Nanobody substitutions against a bacterial DUF86 domain-containing protein

Target, a bacterial DUF86 domain-containing protein: MSPEVVKKKLESITNYLNDLLPYKKITFDEFMQKHYEIERILELLVTTASDIVFHMISDKGEPSPASYKAAFLRAGELKIISKKLSESLALSAGLRNILVHEYEELDYKIVHKSIPSAIKDFTAFIKKLS

Starting nanobody binder, numbered sequentially along the chain: QLQLVESGGGLVQAGGSLRLSCTASGSTRLMGWFRQGPGKEREFVAVITVAKGTKYYVDSVKGRFTISRDNAKNTLYLQMNSLKSEDTAVYYCAARPLSDPRGEYYWGKGTRVTVSS

The two are predicted to dock like this:
Amino acid sequence: MSPEVVKKKLESITNYLNDLLPYKKITFDEFMQKHYEIERILELLVTTASDIVFHMISDKGEPSPASYKAAFLRAGELKIISKKLSESLALSAGLRNILVHEYEELDYKIVHKSIPSAIKDFTAFIKKLS
Amino acid sequence: QLQLVESGGGLVQAGGSLRLSCTASGSTRLMGWFRQGPGKEREFVAVITVAKGTKYYVDSVKGRFTISRDNAKNTLYLQMNSLKSEDTAVYYCAARPLSDPRGEYYWGKGTRVTVSS
């Protein structure tokens, strides 16, 4: 992945954060009206950030992680991002897996409650890697 | 395209009950009821997941309304008990089809519920 492609992906994360920001204080009742849109934004944030992290691990000559969760944890070990941020993003990867693959296990209360922490964590991610 | 047809609305006195029905033309992963009262925005009432049957309710209807589904009839229900004047609204059936699991809700045309004193 070229430095130019990484920059474009960071820009995409910034745009997804801007799309998510109006929902920071959304009530659960309002969330149930718009949850499909919010689910997609959360998925795109995790997927795009994990793509960057996979690339950076590979650039360090390290083995490819087996999952998004493992990639974020490994990024913390390699000091690509802080350990605290890596642990939070690993939790977001778990949510993304449910959103994409295990939709029958989806807990809409948990998705709703994740919005403020997703904003915080992905903001820290782009700040660290910019 | 998924089609949703509601029925069961009507005029009822406060404290009364109604049962709304919604028949879906195809397979769904998520079904629910939303409502729009006079001068208000549409609001979430209740949602049920098809696979696990997990139910979500807006706080104002908990203990009074029950969402359920009959798989054999492909029909969603809303049992509304202890109705209040603030429950007056057009009630919309909503669903996410199995064929479009990440798409927006599909909506019925709505059925009117009027609760009088």

All structures and effects of substitutions are inferred from computational predictions rather than measured.

1. V47F+E104F replaces binder Val47, which rests on target Met32, and binder Glu104, which lies against target Tyr36. Carrying both, the binder is predicted to be greatly impaired relative to the starting design, which remains the baseline (the best design so far). No reliable pose emerges, perhaps because one or both rings crowd the interface.

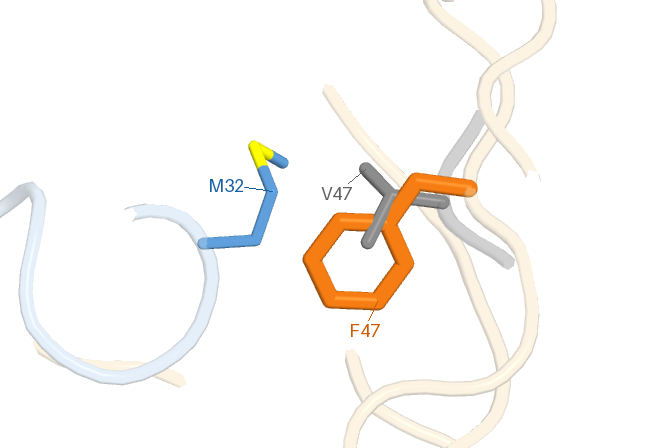
V47F beside target Met32, with the old side chain gray, the new one orange and target residues blue. Throughout, dashed lines are the polar contacts of just the one model drawn; the discussion ignores those that don't recur across predictions.

2. R29W changes binder Arg29, which touches target Tyr103. Swap it in and the nanobody ends up a stronger predicted binder and the new baseline. Trp29 meets both Tyr103 and Glu104 of the target, probably because its broad ring covers more of this patch than a flexible arginine does.

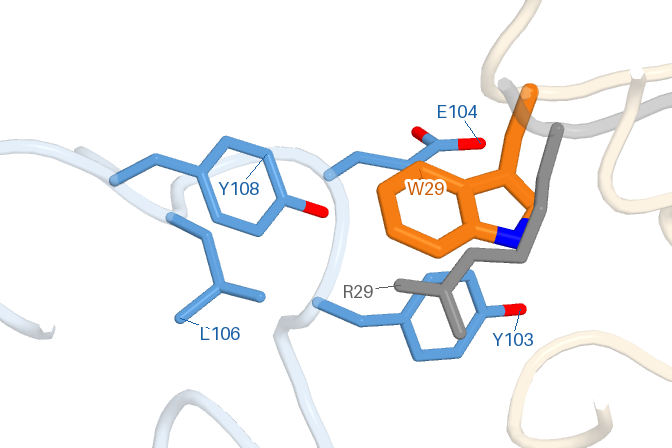
R29W with target Tyr103, Glu104, Leu106 and Tyr108.

3. L30W+R96F alters binder Leu30, which contacts target Tyr108, and binder Arg96, which forms a salt bridge with target Glu39. Predicted binding after this step is far weaker, with no dependable pose. Phenylalanine cannot pair with the acid and tryptophan may be too large, so either could be responsible.

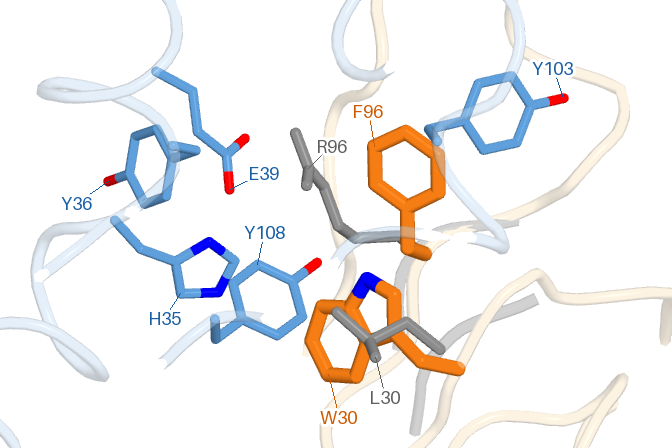
L30W+R96F overlaid near target His35, Glu39 and Tyr108.

4. L30G+Y105N replaces binder Leu30, next to target Tyr108, and binder Tyr105, which both packs against and hydrogen-bonds to target His35. With the pair in place, the target is predicted to be engaged far worse than by the baseline. The binder cannot be placed with confidence, plausibly because the smaller residues give up packing surface.

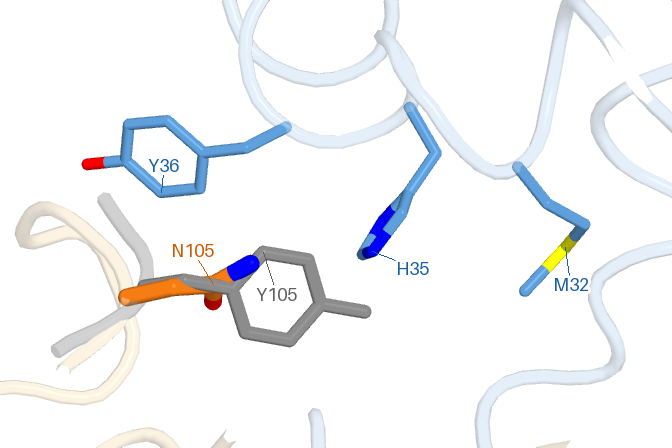
Y105N with target Met32, His35 and Tyr36.

5. W29F+Y105N changes binder Trp29, on target Tyr103 and Glu104, and binder Tyr105, the partner of target His35. Carrying these, the binder is severely impaired in modelled binding, and its pose is uncertain. Y105N is shared with step 4, which casts suspicion on losing the ring and hydroxyl that meet the histidine.

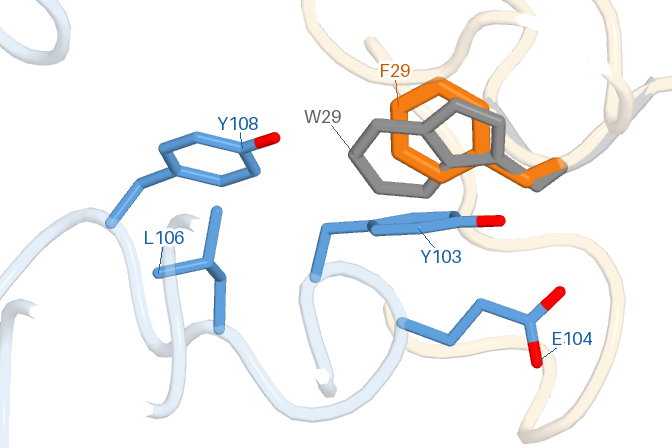
W29F overlaid near target Tyr103, Glu104 and Tyr108.

6. W29F+E104R alters binder Trp29, on target Tyr103 and Glu104, and binder Glu104, on target Tyr36. Swap these in and the design is expected to bind more strongly, so both join the baseline. Phe29 and Arg104 keep the same partners, and arginine may suit the acidic target helix bearing Glu37 and Glu39. Since Phe29 is tolerated here, Y105N probably caused the loss in step 5.

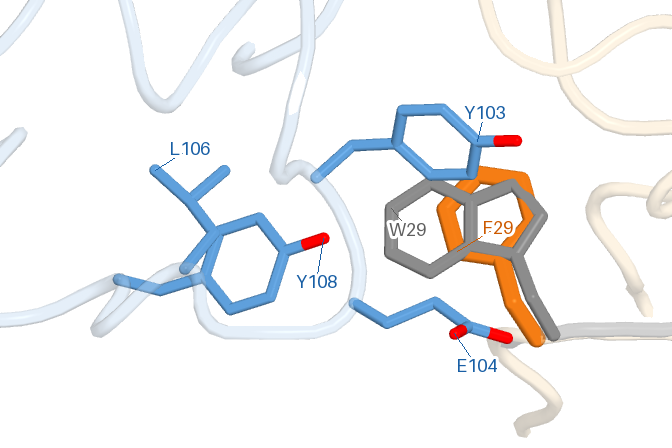
W29F with target Tyr103, Glu104, Leu106 and Tyr108.

7. F29E+G103L replaces binder Phe29, against target Tyr103 and Glu104, and binder Gly103, which only grazes target Tyr36. Computed binding afterwards is much weaker, and no convincing pose is found. The new glutamate may repel target Glu104, or leucine may not fit where the loop had glycine.

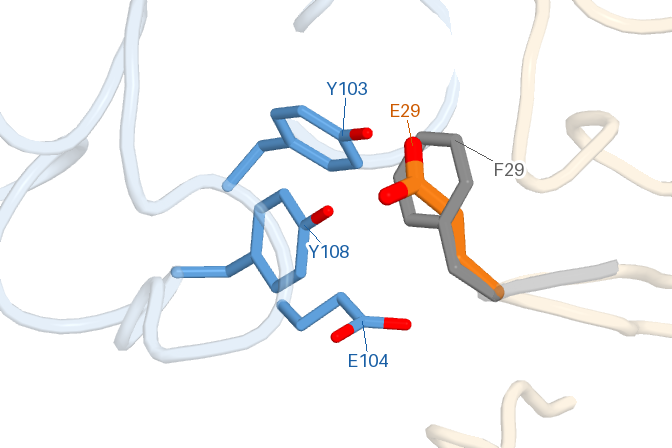
F29E overlaid near target Tyr103, Glu104 and Tyr108.

8. T49D+K52R changes binder Thr49, which brushes target Tyr108, and binder Lys52, salt-bridged to target Glu105. With both in place, modelled engagement is far worse than the baseline's. The binder shifts: Asp49 touches target Leu91, while Arg52 hydrogen-bonds to target Ser88 and Ser92 and pairs with target Asp121. These contacts belong to a different pose, suggesting that the original fit is disrupted.

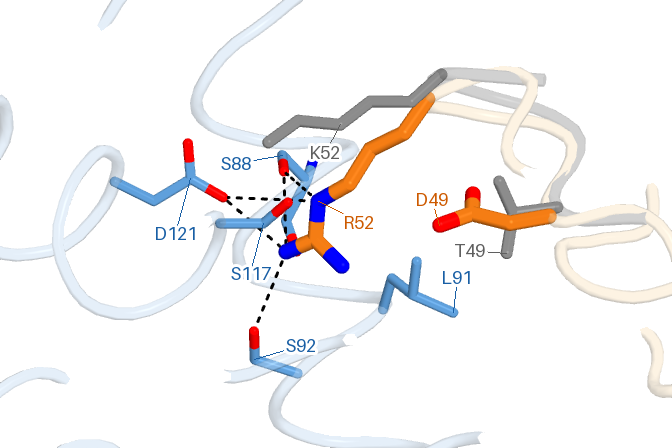
T49D+K52R overlaid near target Ser88, Leu91, Ser92 and Asp121.

9. Y56F removes the hydroxyl of binder Tyr56, which lies against target Phe28, Tyr108 and Lys109 and hydrogen-bonds to the Tyr108 backbone. Carrying it, the binder is impaired in predicted binding. Phe56 keeps the packing, so the missing hydrogen bond is the likely cost.

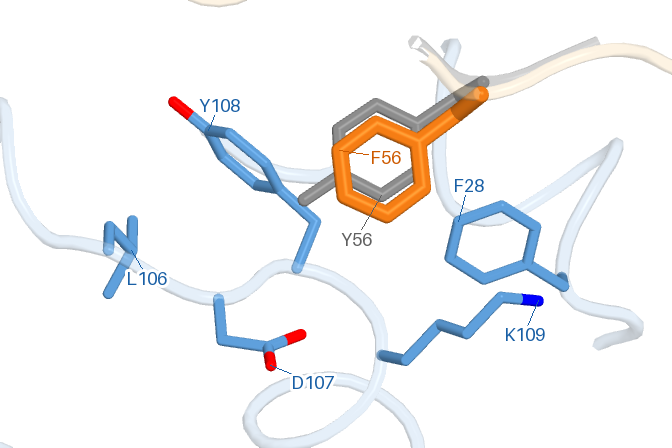
Y56F with target Phe28, Tyr108 and Lys109.

10. F29Y+P97A alters binder Phe29, on target Tyr103 and Glu104, and binder Pro97, which has no consistent target contact. Swap them in and the nanobody ends up a stronger predicted binder, becoming the baseline. Tyr29 keeps the same partners and Ala97 gains none, while binder Phe44 now reaches target Gln33 and binder Arg102 reaches target Tyr103. The binder may settle more closely, though neither substitution can be credited alone.

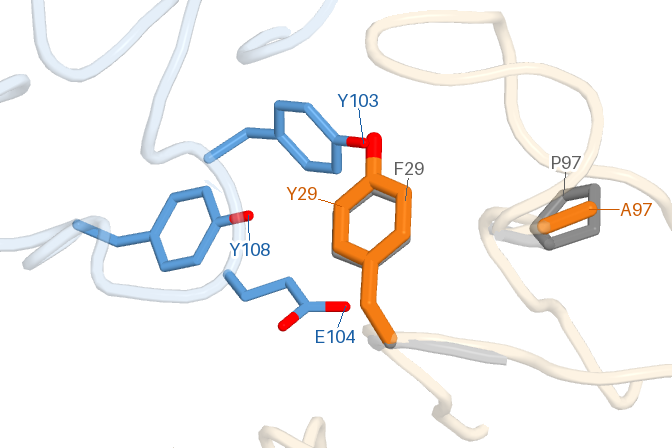
F29Y+P97A with target Tyr103, Glu104 and Tyr108.

11. Y56G removes the side chain of binder Tyr56, which contacts target Phe28 and Tyr108 and bonds to the latter's backbone. Binding after this substitution is predicted to be far weaker. No trustworthy pose remains, probably because the ring's packing is lost along with the hydrogen bond.

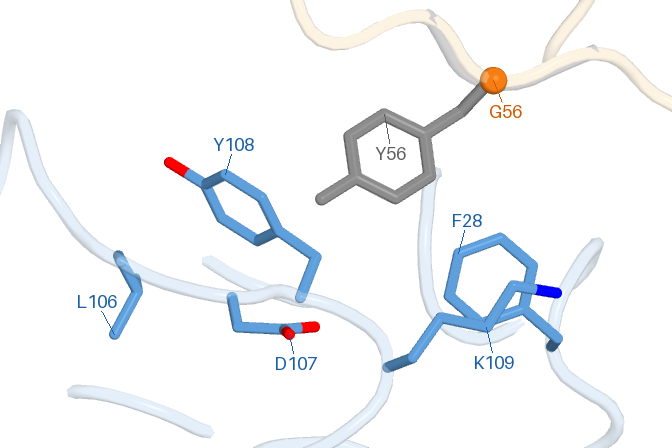
Y56G overlaid near target Phe28, Tyr108 and Lys109.

12. K52H replaces binder Lys52, the salt-bridge partner of target Glu105. With it in place, the target is predicted to be engaged much worse than by the baseline. The pose changes, with His52 touching target Ser117 and hydrogen-bonding to target Asp121. Histidine, shorter and mostly neutral, is probably a poor match for the glutamate.

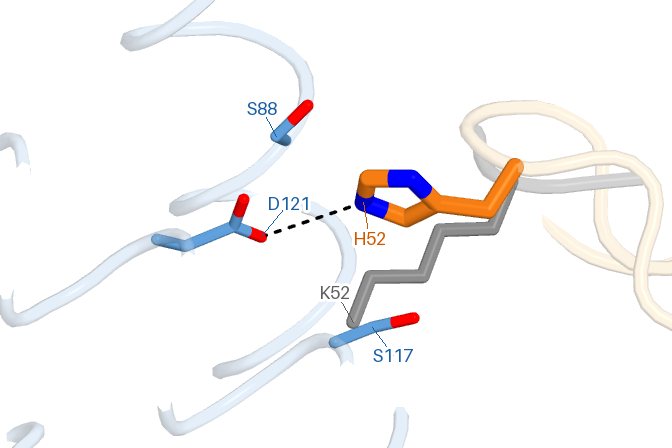
K52H overlaid near target Ser88, Ser117 and Asp121.

13. L30V shortens binder Leu30, which leans on target Tyr108. Carrying it, the binder is essentially unchanged in computed binding, and the baseline keeps leucine. Val30 retains the contact, so a smaller aliphatic group seems sufficient. The salt bridge from binder Lys52 to target Glu105 disappears, suggesting that its loss alone does not explain step 12.

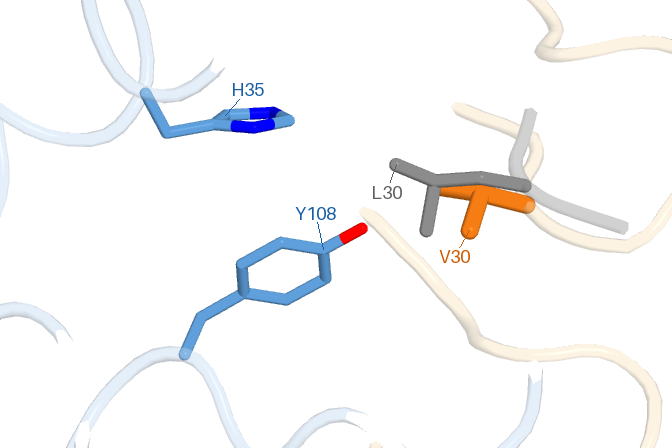
L30V with target His35 and Tyr108.

14. R104E returns binder Arg104, against target Tyr36, to the starting glutamate. Swap it in and the nanobody ends up a weaker predicted binder. The tyrosine contact persists, so the difference probably lies in charge near target Glu37 and its acidic neighbours. This supports a contribution from E104R in step 6.

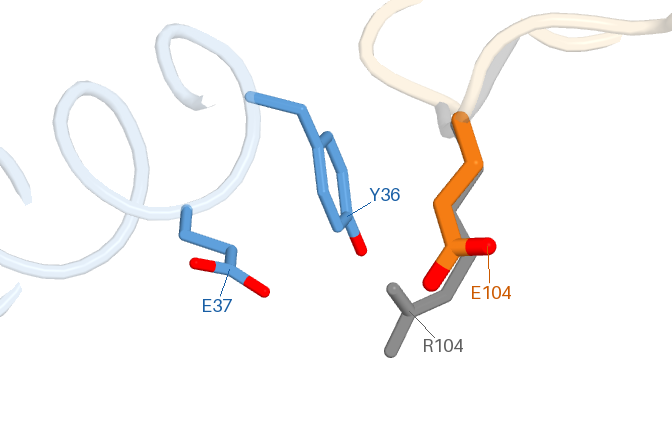
R104E with target Tyr36 and Glu37.

15. L30K+Y56L changes binder Leu30, on target Tyr108, and binder Tyr56, on target Phe28 and Tyr108. Modelled binding after this step is far weaker, without a reliable pose. Lysine may bring charge into a nonpolar contact, and leucine offers neither the ring nor the hydrogen bond of tyrosine.

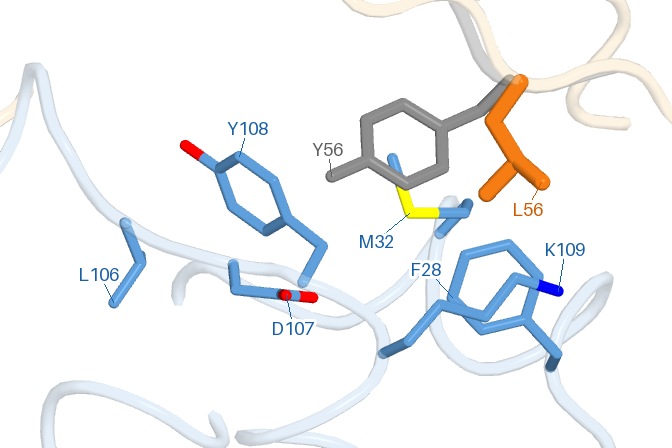
Y56L overlaid near target Phe28, Met32 and Tyr108.

16. Y56V+L98F replaces binder Tyr56, against target Phe28 and Tyr108, and binder Leu98, against target Glu104. With these in place, predicted engagement is far worse than the baseline's. In an altered pose, Val56 meets target Leu106, Lys109 and Ile110, and Phe98 meets target Lys69, Leu73 and Ala90. Losing the tyrosine probably unseats the binder, although L98F may contribute.

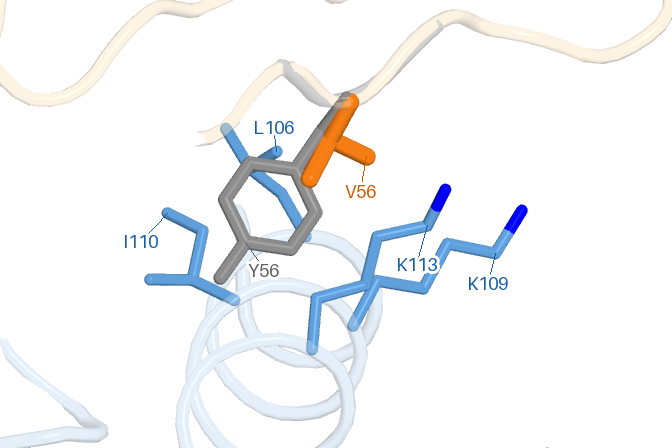
Y56V overlaid near target Leu106, Lys109 and Ile110.

17. Y29R+R104P alters binder Tyr29, on target Tyr103 and Glu104, and binder Arg104, on target Tyr36. Carrying both, the binder is predicted to be heavily impaired. Arg29 keeps only target Tyr103, Pro104 still touches target Tyr36, and binder Ala51 picks up target Glu104. Giving up the ring at 29 and the charge at 104 probably both matter, and proline may strain the loop.

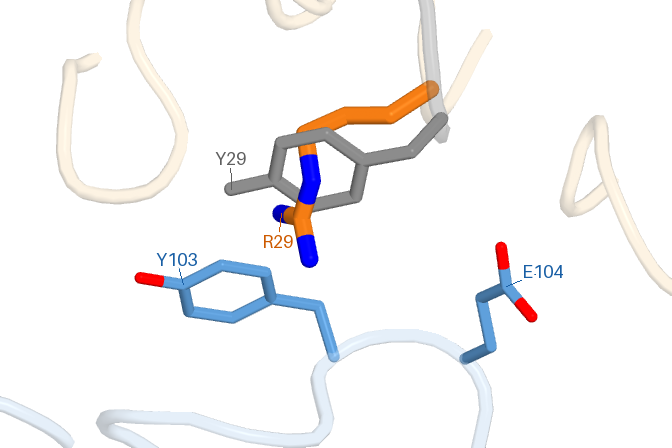
Y29R with target Tyr103 and Glu104.

18. V50I+T54S changes binder Val50 and Thr54, neither in lasting contact with the target. Swap them in and the design is expected to bind more weakly. Neither new residue engages the target, though binder Thr49 now rests on target Tyr108. The contacts do not explain the decline.

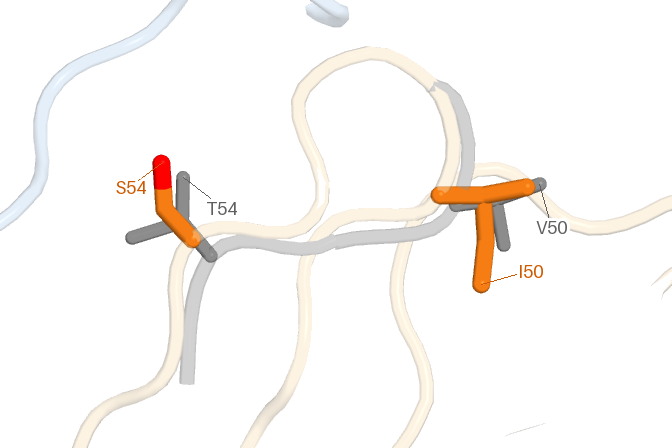
V50I+T54S, with no target residue close enough to draw.

The best design comes from step 10. It carries R29Y+P97A+E104R relative to the start and is predicted to bind far better, with a confidently modelled interface.

Final sequence: QLQLVESGGGLVQAGGSLRLSCTASGSTYLMGWFRQGPGKEREFVAVITVAKGTKYYVDSVKGRFTISRDNAKNTLYLQMNSLKSEDTAVYYCAARALSDPRGRYYWGKGTRVTVSS

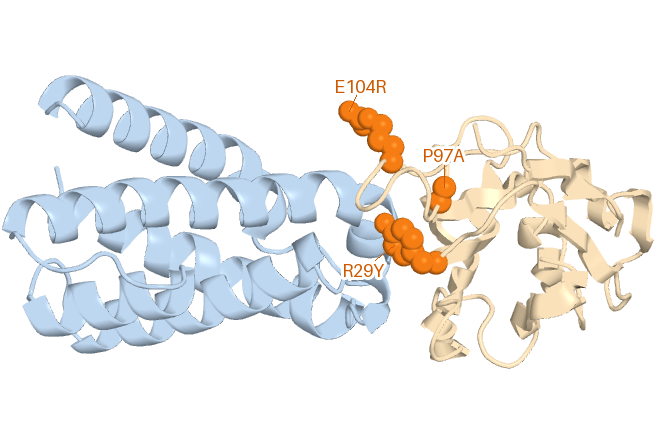
The final complex, with the target pale blue, the binder pale orange and side chains that differ from the start as orange spheres.

The predictions favor aromatic side chains at three binder positions. Position 56 wants tyrosine, with its ring against target Phe28 and Tyr108 and its hydroxyl bonded to the Tyr108 backbone. Position 29 prefers a ring across target Tyr103 and Glu104. Tyrosine at 105 appears important for holding target His35, although it is never changed alone. Beside these, leucine or valine at binder position 30 suits target Tyr108, while binder Phe34, Phe44 and Val47 cover target Met32 and Gln33.

They also favor positive charge facing this acidic surface: binder Lys52, Arg96 and Arg102 pair with target Glu105, Glu39 and Glu43 respectively, and arginine outperforms glutamate at binder position 104. The changes they argue against are replacing binder Tyr56 or Lys52, removing the rings at 29 or 105, and putting an acid at 104. Even conservative substitutions outside the direct contacts can lower predicted binding.